# Designing a minibinder for a restriction endonuclease S subunit

The target is a bacterial restriction endonuclease subunit S, possibly a single domain of it. The binding site is largely helical and rich in aromatic side chains, bordered by loops and the start of the chain.

Target sequence: MKLGDICTITSSKRIFASDYVDVGIPFYRSKEIIEKNRGEEVSSPLYISEEKFDVIKSKFGVPSKDDILLTSVGTIGIPYQVQSSDNFYFKDGNLTWLKDFTKSINPRFIYYFISNSFFRTYLNSICIGSSQAALKIFKTE

Starting binder, 67 residues: QTFREVFEEFNDPEIREMIEELREIYGEDQMKVFFKLMDPFYRDQGPEEAEKFLEEFLEEALREAKQ

Predicted starting complex, target first:
Amino acid sequence: MKLGDICTITSSKRIFASDYVDVGIPFYRSKEIIEKNRGEEVSSPLYISEEKFDVIKSKFGVPSKDDILLTSVGTIGIPYQVQSSDNFYFKDGNLTWLKDFTKSINPRFIYYFISNSFFRTYLNSICIGSSQAALKIFKTE
Amino acid sequence: QTFREVFEEFNDPEIREMIEELREIYGEDQMKVFFKLMDPFYRDQGPEEAEKFLEEFLEEALREAKQ
């Protein structure tokens, strides 16, 4: 069984630096996801305009409750399960987005599978330097 | 040899009891998914590492479920 058999494995749409604003919707990188995983306050986040966020949301969708974001470049294998109170977008290339879990799957179960320290060590051993490599660990029969 | 097949040969009653508790909470289908997701890890890392993975997973999942 592959992880892609029970959810969609994807990424965000690219946001350019010219789209950043001083006040708006939080735009997270791996740093911010690691902070949220630890229960810390997000320090010095980037922002995008509400208008930009709404366009992305209507055309492509945004992270919603029970989706999982996974760090996939640099510090690899840190998960964050999206809360109902969250309202954010995130940087392409650094985070992997797990969404659309089949109804028979509790996302909390998958969170504990991914957050396992032995799984994280294994993931780092096979996925260093590539988010696509991280996706491939679940495609082999 | 799948992880499930090896685990059934490994007769640890404490681990089996934890699995049965978790199966009651999450259901049979969740446990089947877990064992199938373990297969790549088991094939690459071997039975000792897979058992350590299993123990940590069970402890964390049961701790939350019993709160």
């Amino acid at each position: 069984m592959k992880l892609g058999d029970i959810c969609t494995i994807t990424s965000s749409k690219r946001i350019f630096a010219s789209d950043y604003v001083d006040v708006g919707i939080p735009f997270y990188r791996s740093k911010e996801i690691i902070e949220k995983n630890r229960g810390e306050e997000v320090s010095s986040p980037l922002y995008i305009s509400e208008e930009k966020f709404d366009v992305i949301k209507s055309k492509f969708g945004v992270p919603s409750k029970d989706d999982i974001l996974l760090t996939s470049v640099g510090t690899i294998g840190i998960p964050y399960q999206v809360q109902s109170s969250d309202n954010f977008y995130f940087k392409d290339g650094n985070l992997t987005w797990l969404k659309d879990f089949t109804k028979s799957i509790n996302p909390r179960f998958i969170y504990y599978f991914i957050s396992n320290s032995f799984f994280r060590t294994y993931l780092n051993s096979i996925c260093i330097g590539s988010s696509q490599a991280a996706l491939k660990i679940f495609k082999t029969e | 040899q799948t992880f499930r097949e090896v685990f059934e040969e490994f007769n640890d009653p404490e681990i089996r009891e934890m699995i049965e508790e978790l199966r009651e909470i999450y259901g049979e289908d969740q446990m089947k998914v877990f064992f199938k997701l373990m297969d790549p890890f088991y094939r690459d890392q071997g039975p000792e590492e897979a058992e350590k993975f299993l123990e940590e997973f069970l402890e964390e999942a049961l701790r939350e479920a019993k709160q």

None of these binders has been made or assayed, so all structures and binding effects are predictions. Each step alters the incumbent, the best design so far, and is compared with it.

## Step 1: Phe53Leu

What's the likely effect of Phe53Leu?

Result: Likely a loss in binding, so the starting design remains the incumbent. In binder helix 4, Phe53 nestles against the target's Phe113, Asn116, Phe118 and Phe119. Leucine keeps these neighbors and the backbone hydrogen bond to Asn116, but may fill this aromatic patch less well than a ring. Contacts elsewhere also shift.

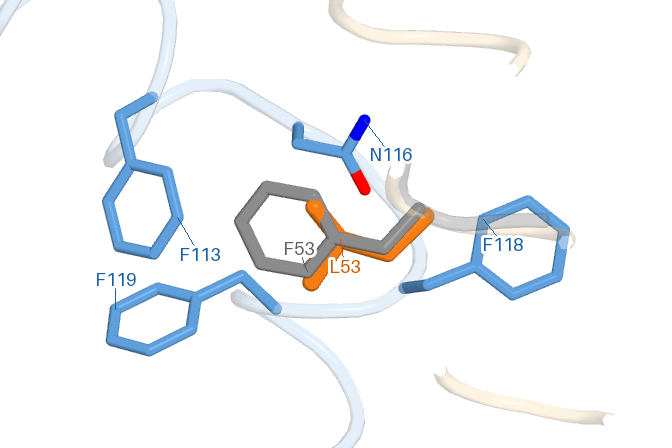
Phe53Leu beside target Phe113, Asn116, Phe118 and Phe119, with the old side chain gray, the new one orange and target residues blue. Dashes in these pictures mark polar contacts in a single prediction; some don't hold up in repeat predictions, and the text doesn't count them.

## Step 2: Gln30Asn

Is the Gln30Asn variant a weaker or stronger partner for the target?

Result: Much stronger, it appears, and it becomes the incumbent. In binder helix 3, Gln30 hydrogen-bonds to the backbone of target Ser104 and Asn106. Asparagine keeps only the Asn106 bond, while still touching Ile105 and Phe109. The shorter amide may let the surfaces settle closer, since binder Leu22 now reaches target Phe109 and binder Val33 reaches Ile6.

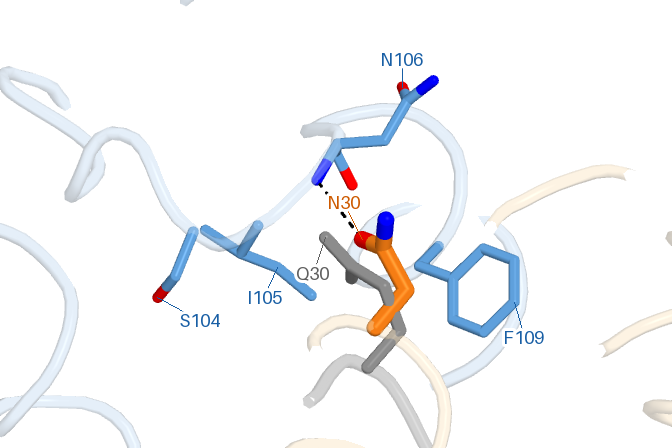
Gln30Asn with target Ser104, Ile105, Asn106 and Phe109.

## Step 3: Val33Thr

Is binding to the target preserved in the Val33Thr variant?

Result: Yes, essentially preserved in the prediction, and the incumbent stays. Both residues lean from helix 3 onto the target's Ile6 and Ile105. Threonine's similar branched shape probably explains the tolerance.

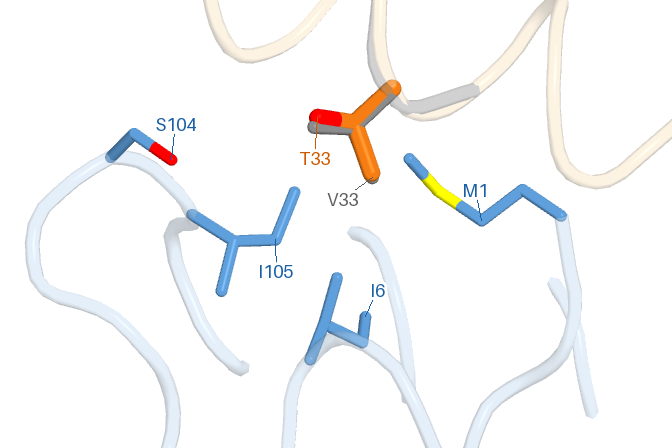
Val33Thr with target Met1, Ile6, Ser104 and Ile105.

## Step 4: Leu37Val and Phe53Leu

Is Leu37Val with Phe53Leu neutral as far as binding goes?

Result: No, the pair is predicted to be highly detrimental and is dropped. In the incumbent, Leu37 of helix 3 touches target Met1, Lys2 and Phe113, while Phe53 occupies the aromatic patch. The variant has no reliable bound arrangement from which to read contacts. Shrinking both side chains may hollow out the interface, but Leu37Val is never tried alone, so its share is unknown.

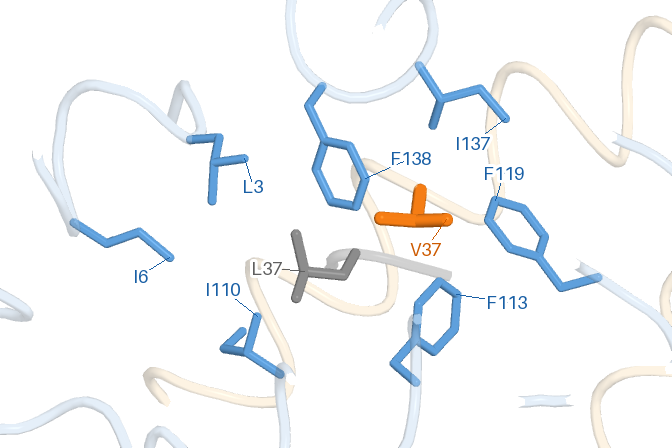
Leu37Val with target residues including Leu3, Ile6, Ile110, Phe113 and Phe119.

## Step 5: Pro40Asp

What's the likely effect of Pro40Asp?

Result: Likely a gain in binding, giving a new incumbent. Pro40 only grazes target Met1, whereas aspartate forms a salt bridge with Lys2. That charge pairing is a plausible cause, and removing proline may also steady helix 3. Binder Asn30 gains a bond to the target's Ser104 backbone, although binder Phe41 loses touch with Phe119.

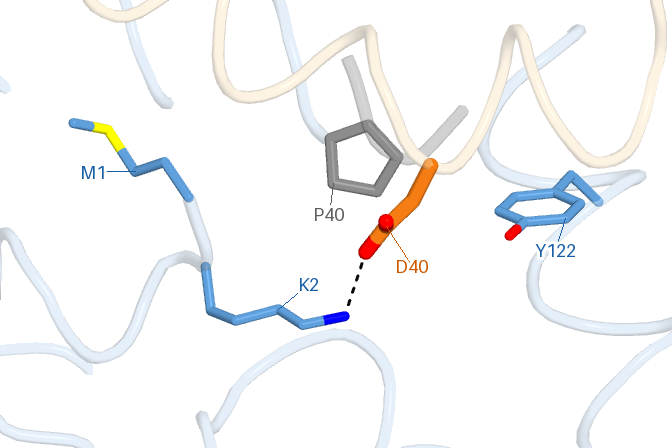
Pro40Asp with target Met1, Lys2 and Tyr122.

## Step 6: Ile15Leu and Glu60Val

Do Ile15Leu and Glu60Val together make a weaker or stronger partner for the target?

Result: Stronger, it appears, and both are carried forward. Position 15, in helix 2, has no lasting target contact with either residue. Position 60, in helix 4, rests on target Tyr112 throughout, and nonpolar valine may suit that ring better than glutamate. Yet binder Glu64 loses its salt bridge to Arg108 and hydrogen bond to Tyr112, and binder Arg43 approaches the target's like-charged Lys2. The contacts do not clearly explain the gain, and neither change can be credited alone.

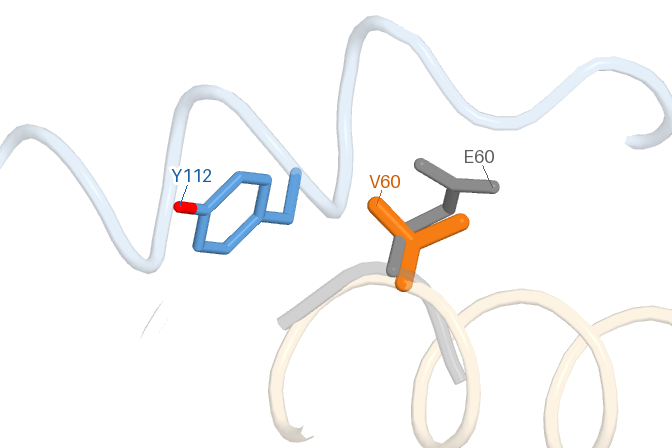
Glu60Val with target Tyr112.

## Step 7: Lys36Leu

Is binding to the target preserved in the Lys36Leu variant?

Result: Yes, predicted binding holds about level, and Lys36 is retained. Both side chains lie against target Met1 from helix 3, suggesting that lysine's hydrocarbon stem already does what leucine can.

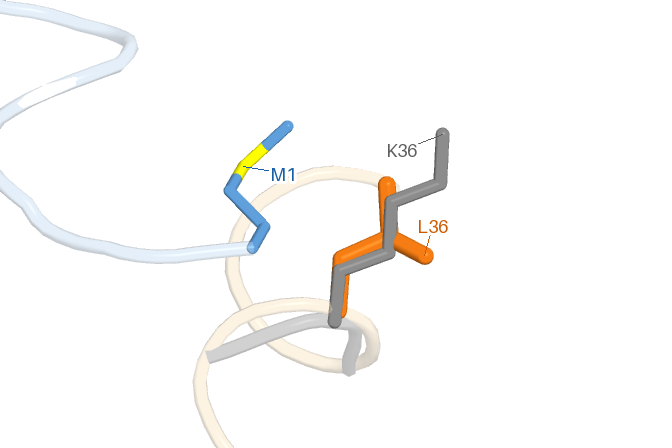
Lys36Leu with target Met1.

## Step 8: Lys52Thr

Is Lys52Thr a neutral change as far as binding goes?

Result: No, it's computed to be strongly detrimental and is discarded. Both residues touch target Phe118 from helix 4, so the contacts leave the loss unexplained. Lysine's long chain may cover the ring better, and threonine is generally less favorable in helices.

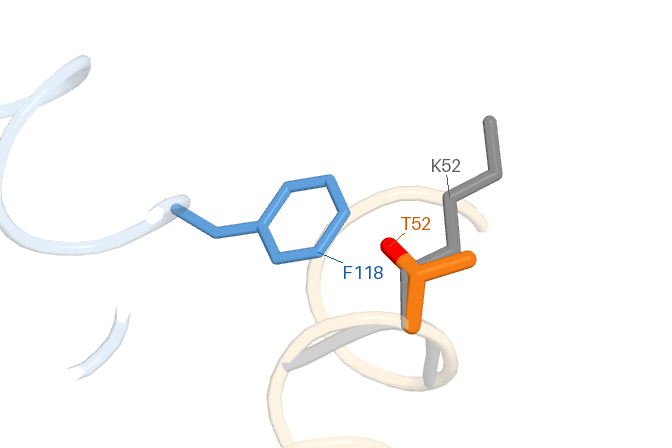
Lys52Thr with target Phe118.

## Step 9: Asp44Gly

What's the likely effect of Asp44Gly?

Result: Likely no real change, so Asp44 stays. This helix 3 aspartate touches and hydrogen-bonds to target Tyr122, which glycine hardly reaches. Either the bond contributes little or other shifts compensate: binder Phe41 regains target Phe119, and binder Arg43 moves away from Lys2.

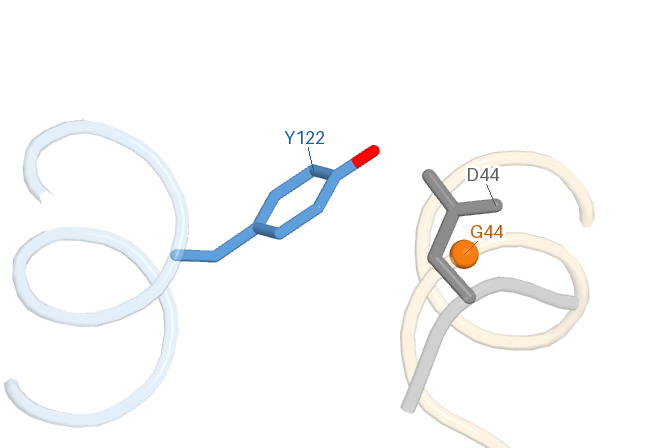
Asp44Gly with target Tyr122.

## Step 10: Leu22Ile

Is the Leu22Ile variant a weaker or stronger partner for the target?

Result: Apparently neither, and the incumbent stands. Both isomers offer a nonpolar surface from helix 2 to target Phe109, where the branching seems unimportant.

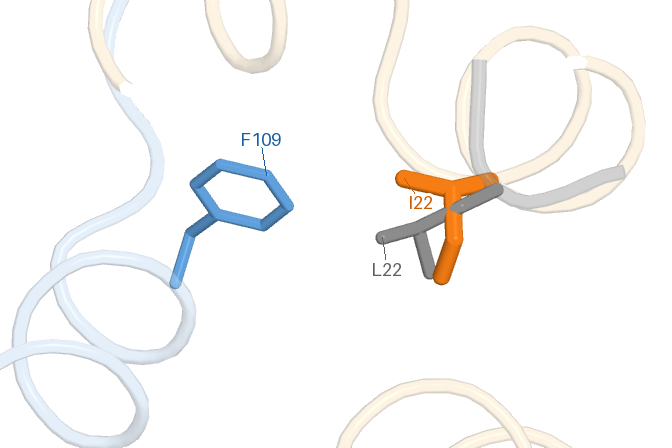
Leu22Ile with target Phe109.

## Step 11: Glu49Gln

Is binding to the target preserved in the Glu49Gln variant?

Result: Yes, modelled binding is much the same, and Glu49 remains. Glutamate only skims target Phe118 from helix 4, while neutral glutamine settles against it. The added contact seems too peripheral to matter.

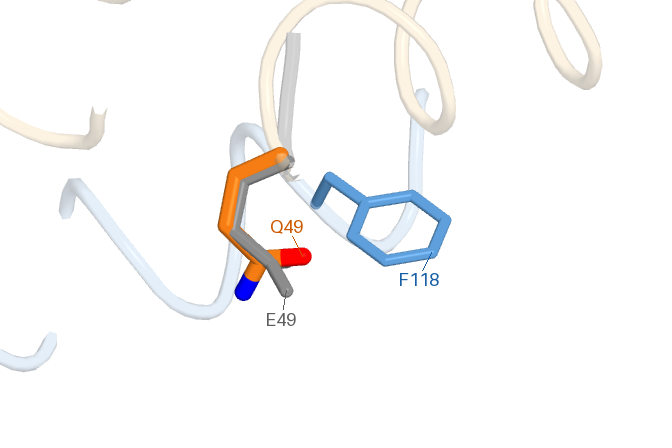
Glu49Gln with target Phe118.

## Step 12: Phe57Tyr

Is Phe57Tyr a neutral change as far as binding goes?

Result: No, it's expected to be detrimental and is not kept. Phe57, in helix 4, sits among the target's Phe109, Tyr112 and Phe113. Tyrosine retains those contacts and adds a hydrogen bond to the Phe109 backbone. Placing a hydroxyl in these nonpolar surroundings may cost more than the bond returns.

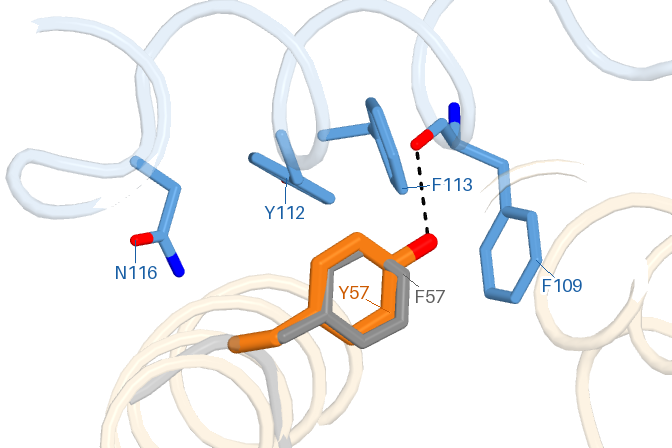
Phe57Tyr with target Phe109, Tyr112, Phe113 and Asn116.

## Step 13: Asn30Val

What's the likely effect of Asn30Val?

Result: Likely a loss in binding, so Asn30 stays. Valine still touches target Phe109 but gives up Ile105 and the hydrogen bonds to the Ser104 and Asn106 backbone. Binder Tyr26, Asp29 and Met31 lose contacts too. Together with step 2, this suggests the position needs both compactness and an amide.

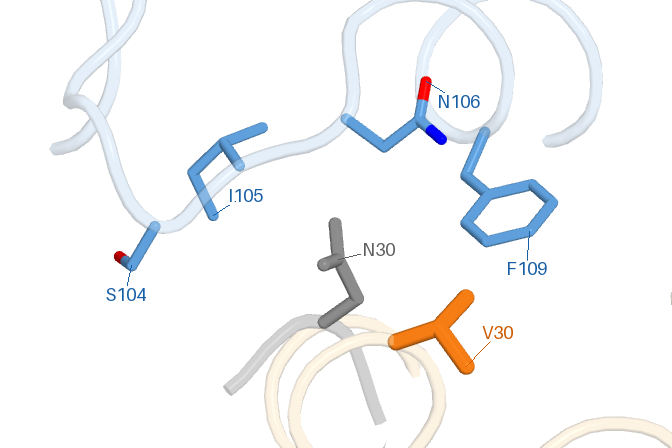
Asn30Val with target Ser104, Ile105, Asn106 and Phe109.

## Step 14: Phe41Tyr

Is the Phe41Tyr variant a weaker or stronger partner for the target?

Result: Apparently neither, leaving Phe41 in place. Either ring lies against target Phe118 and Tyr122 from helix 3. Unlike position 57, this spot seems to accommodate a hydroxyl, perhaps because it is more exposed.

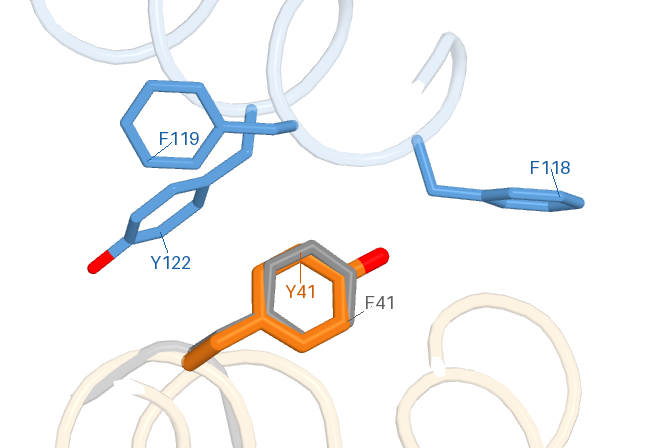
Phe41Tyr with target Phe118, Phe119 and Tyr122.

## Step 15: Leu22Val

Is binding to the target preserved in the Leu22Val variant?

Result: Yes, it is predicted to be about equal, and the incumbent is unchanged. The smaller valine still reaches target Phe109, while binder Tyr26 trades contact with Asn106 for Tyr112. As in step 10, the exact aliphatic shape seems to matter little.

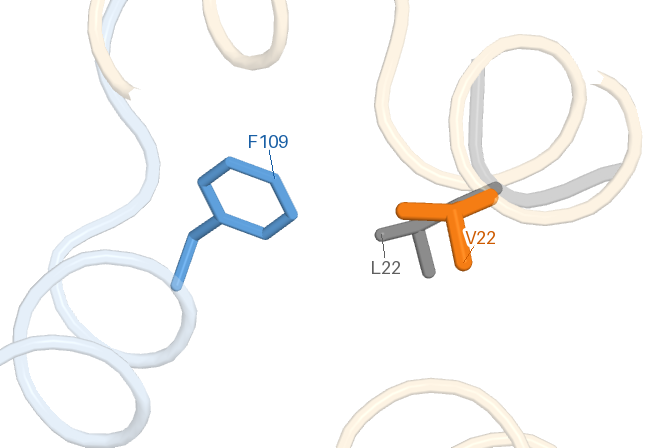
Leu22Val with target Phe109.

## Step 16: Asp40Glu

Is Asp40Glu a neutral change as far as binding goes?

Result: Yes, neutral by prediction, and Asp40 is kept. Glutamate packs less against target Lys2 but preserves the salt bridge, and binder Arg43 no longer lies near that lysine. Charge appears more important than length here.

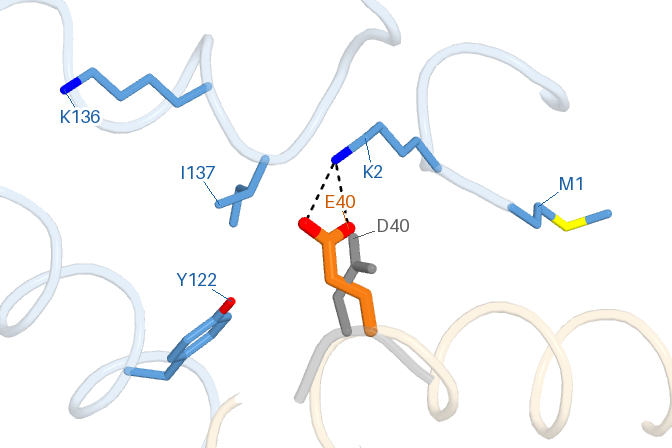
Asp40Glu with target Met1, Lys2, Tyr122, Lys136 and Ile137.

## Step 17: Met31His

What's the likely effect of Met31His?

Result: Likely no real change, so Met31 remains. Methionine rests on target Phe109 from helix 3, whereas histidine merely brushes it, and binder Tyr26 slips off Asn106. With other binder residues covering Phe109, this contact may be dispensable.

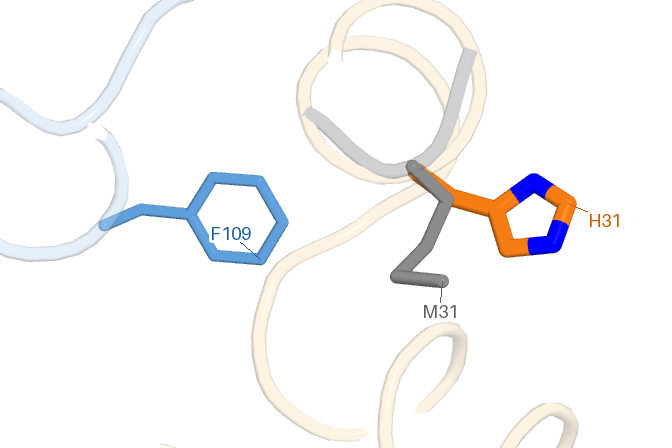
Met31His with target Phe109.

## Step 18: Phe57Arg

Is the Phe57Arg variant a weaker or stronger partner for the target?

Result: Much weaker, it appears, and it is dropped. Arginine keeps target Phe113, reaches Asn116 and hydrogen-bonds to the Tyr112 backbone, but no longer packs against Phe109 or Tyr112. Binder Leu22 and Met31 also leave Phe109, and helix 3 contacts rearrange. As with tyrosine, a new hydrogen bond seems poor compensation for bringing polarity into this aromatic cluster.

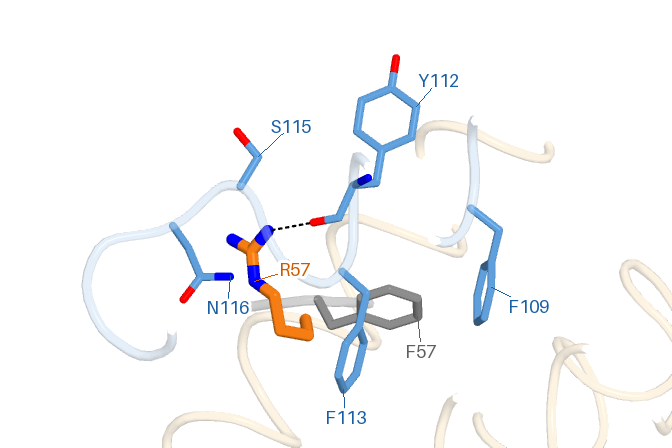
Phe57Arg with target Phe109, Tyr112, Phe113, Ser115 and Asn116.

## The resulting design

The overall best is the incumbent from step 6, carrying Ile15Leu, Gln30Asn, Pro40Asp and Glu60Val. It is predicted to bind far better than the start, with a confidently modelled interface.

Final sequence: QTFREVFEEFNDPELREMIEELREIYGEDNMKVFFKLMDDFYRDQGPEEAEKFLEEFLEVALREAKQ

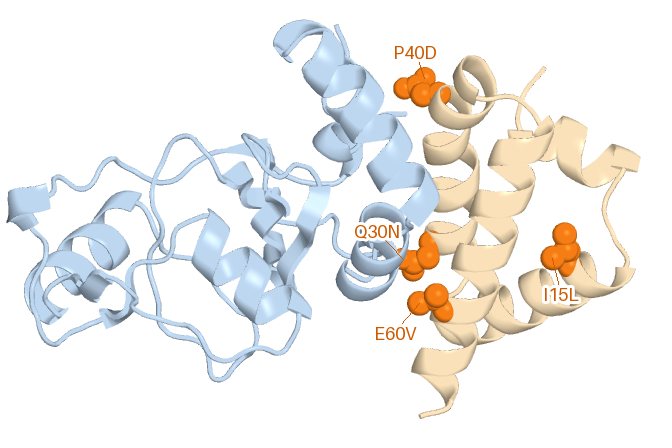
The final complex, with the target pale blue, the binder pale orange and side chains that differ from the start as orange spheres.

## What this target wants

The predictions favor a nonpolar center covering target Phe109, Tyr112, Phe113, Phe118 and Phe119. Phenylalanine is preferred at binder positions 53 and 57, and lysine over threonine at 52. Binder Phe34, Leu37 and Met38 also cover Phe113, and Glu56 hydrogen-bonds to Ser117, though none is varied alone.

Around that center, the predictions favor asparagine at binder position 30, facing the target's loop backbone, and either acidic residue at 40, facing Lys2. Leu15 and Val60 are supported only as a pair. Binder positions 22, 31, 33, 36, 41, 44 and 49 tolerate the alternatives tried, without benefit.

The models argue against shrinking binder residues 52 or 53, removing the amide at 30, or putting a hydroxyl or positive charge at 57, even when that adds a hydrogen bond.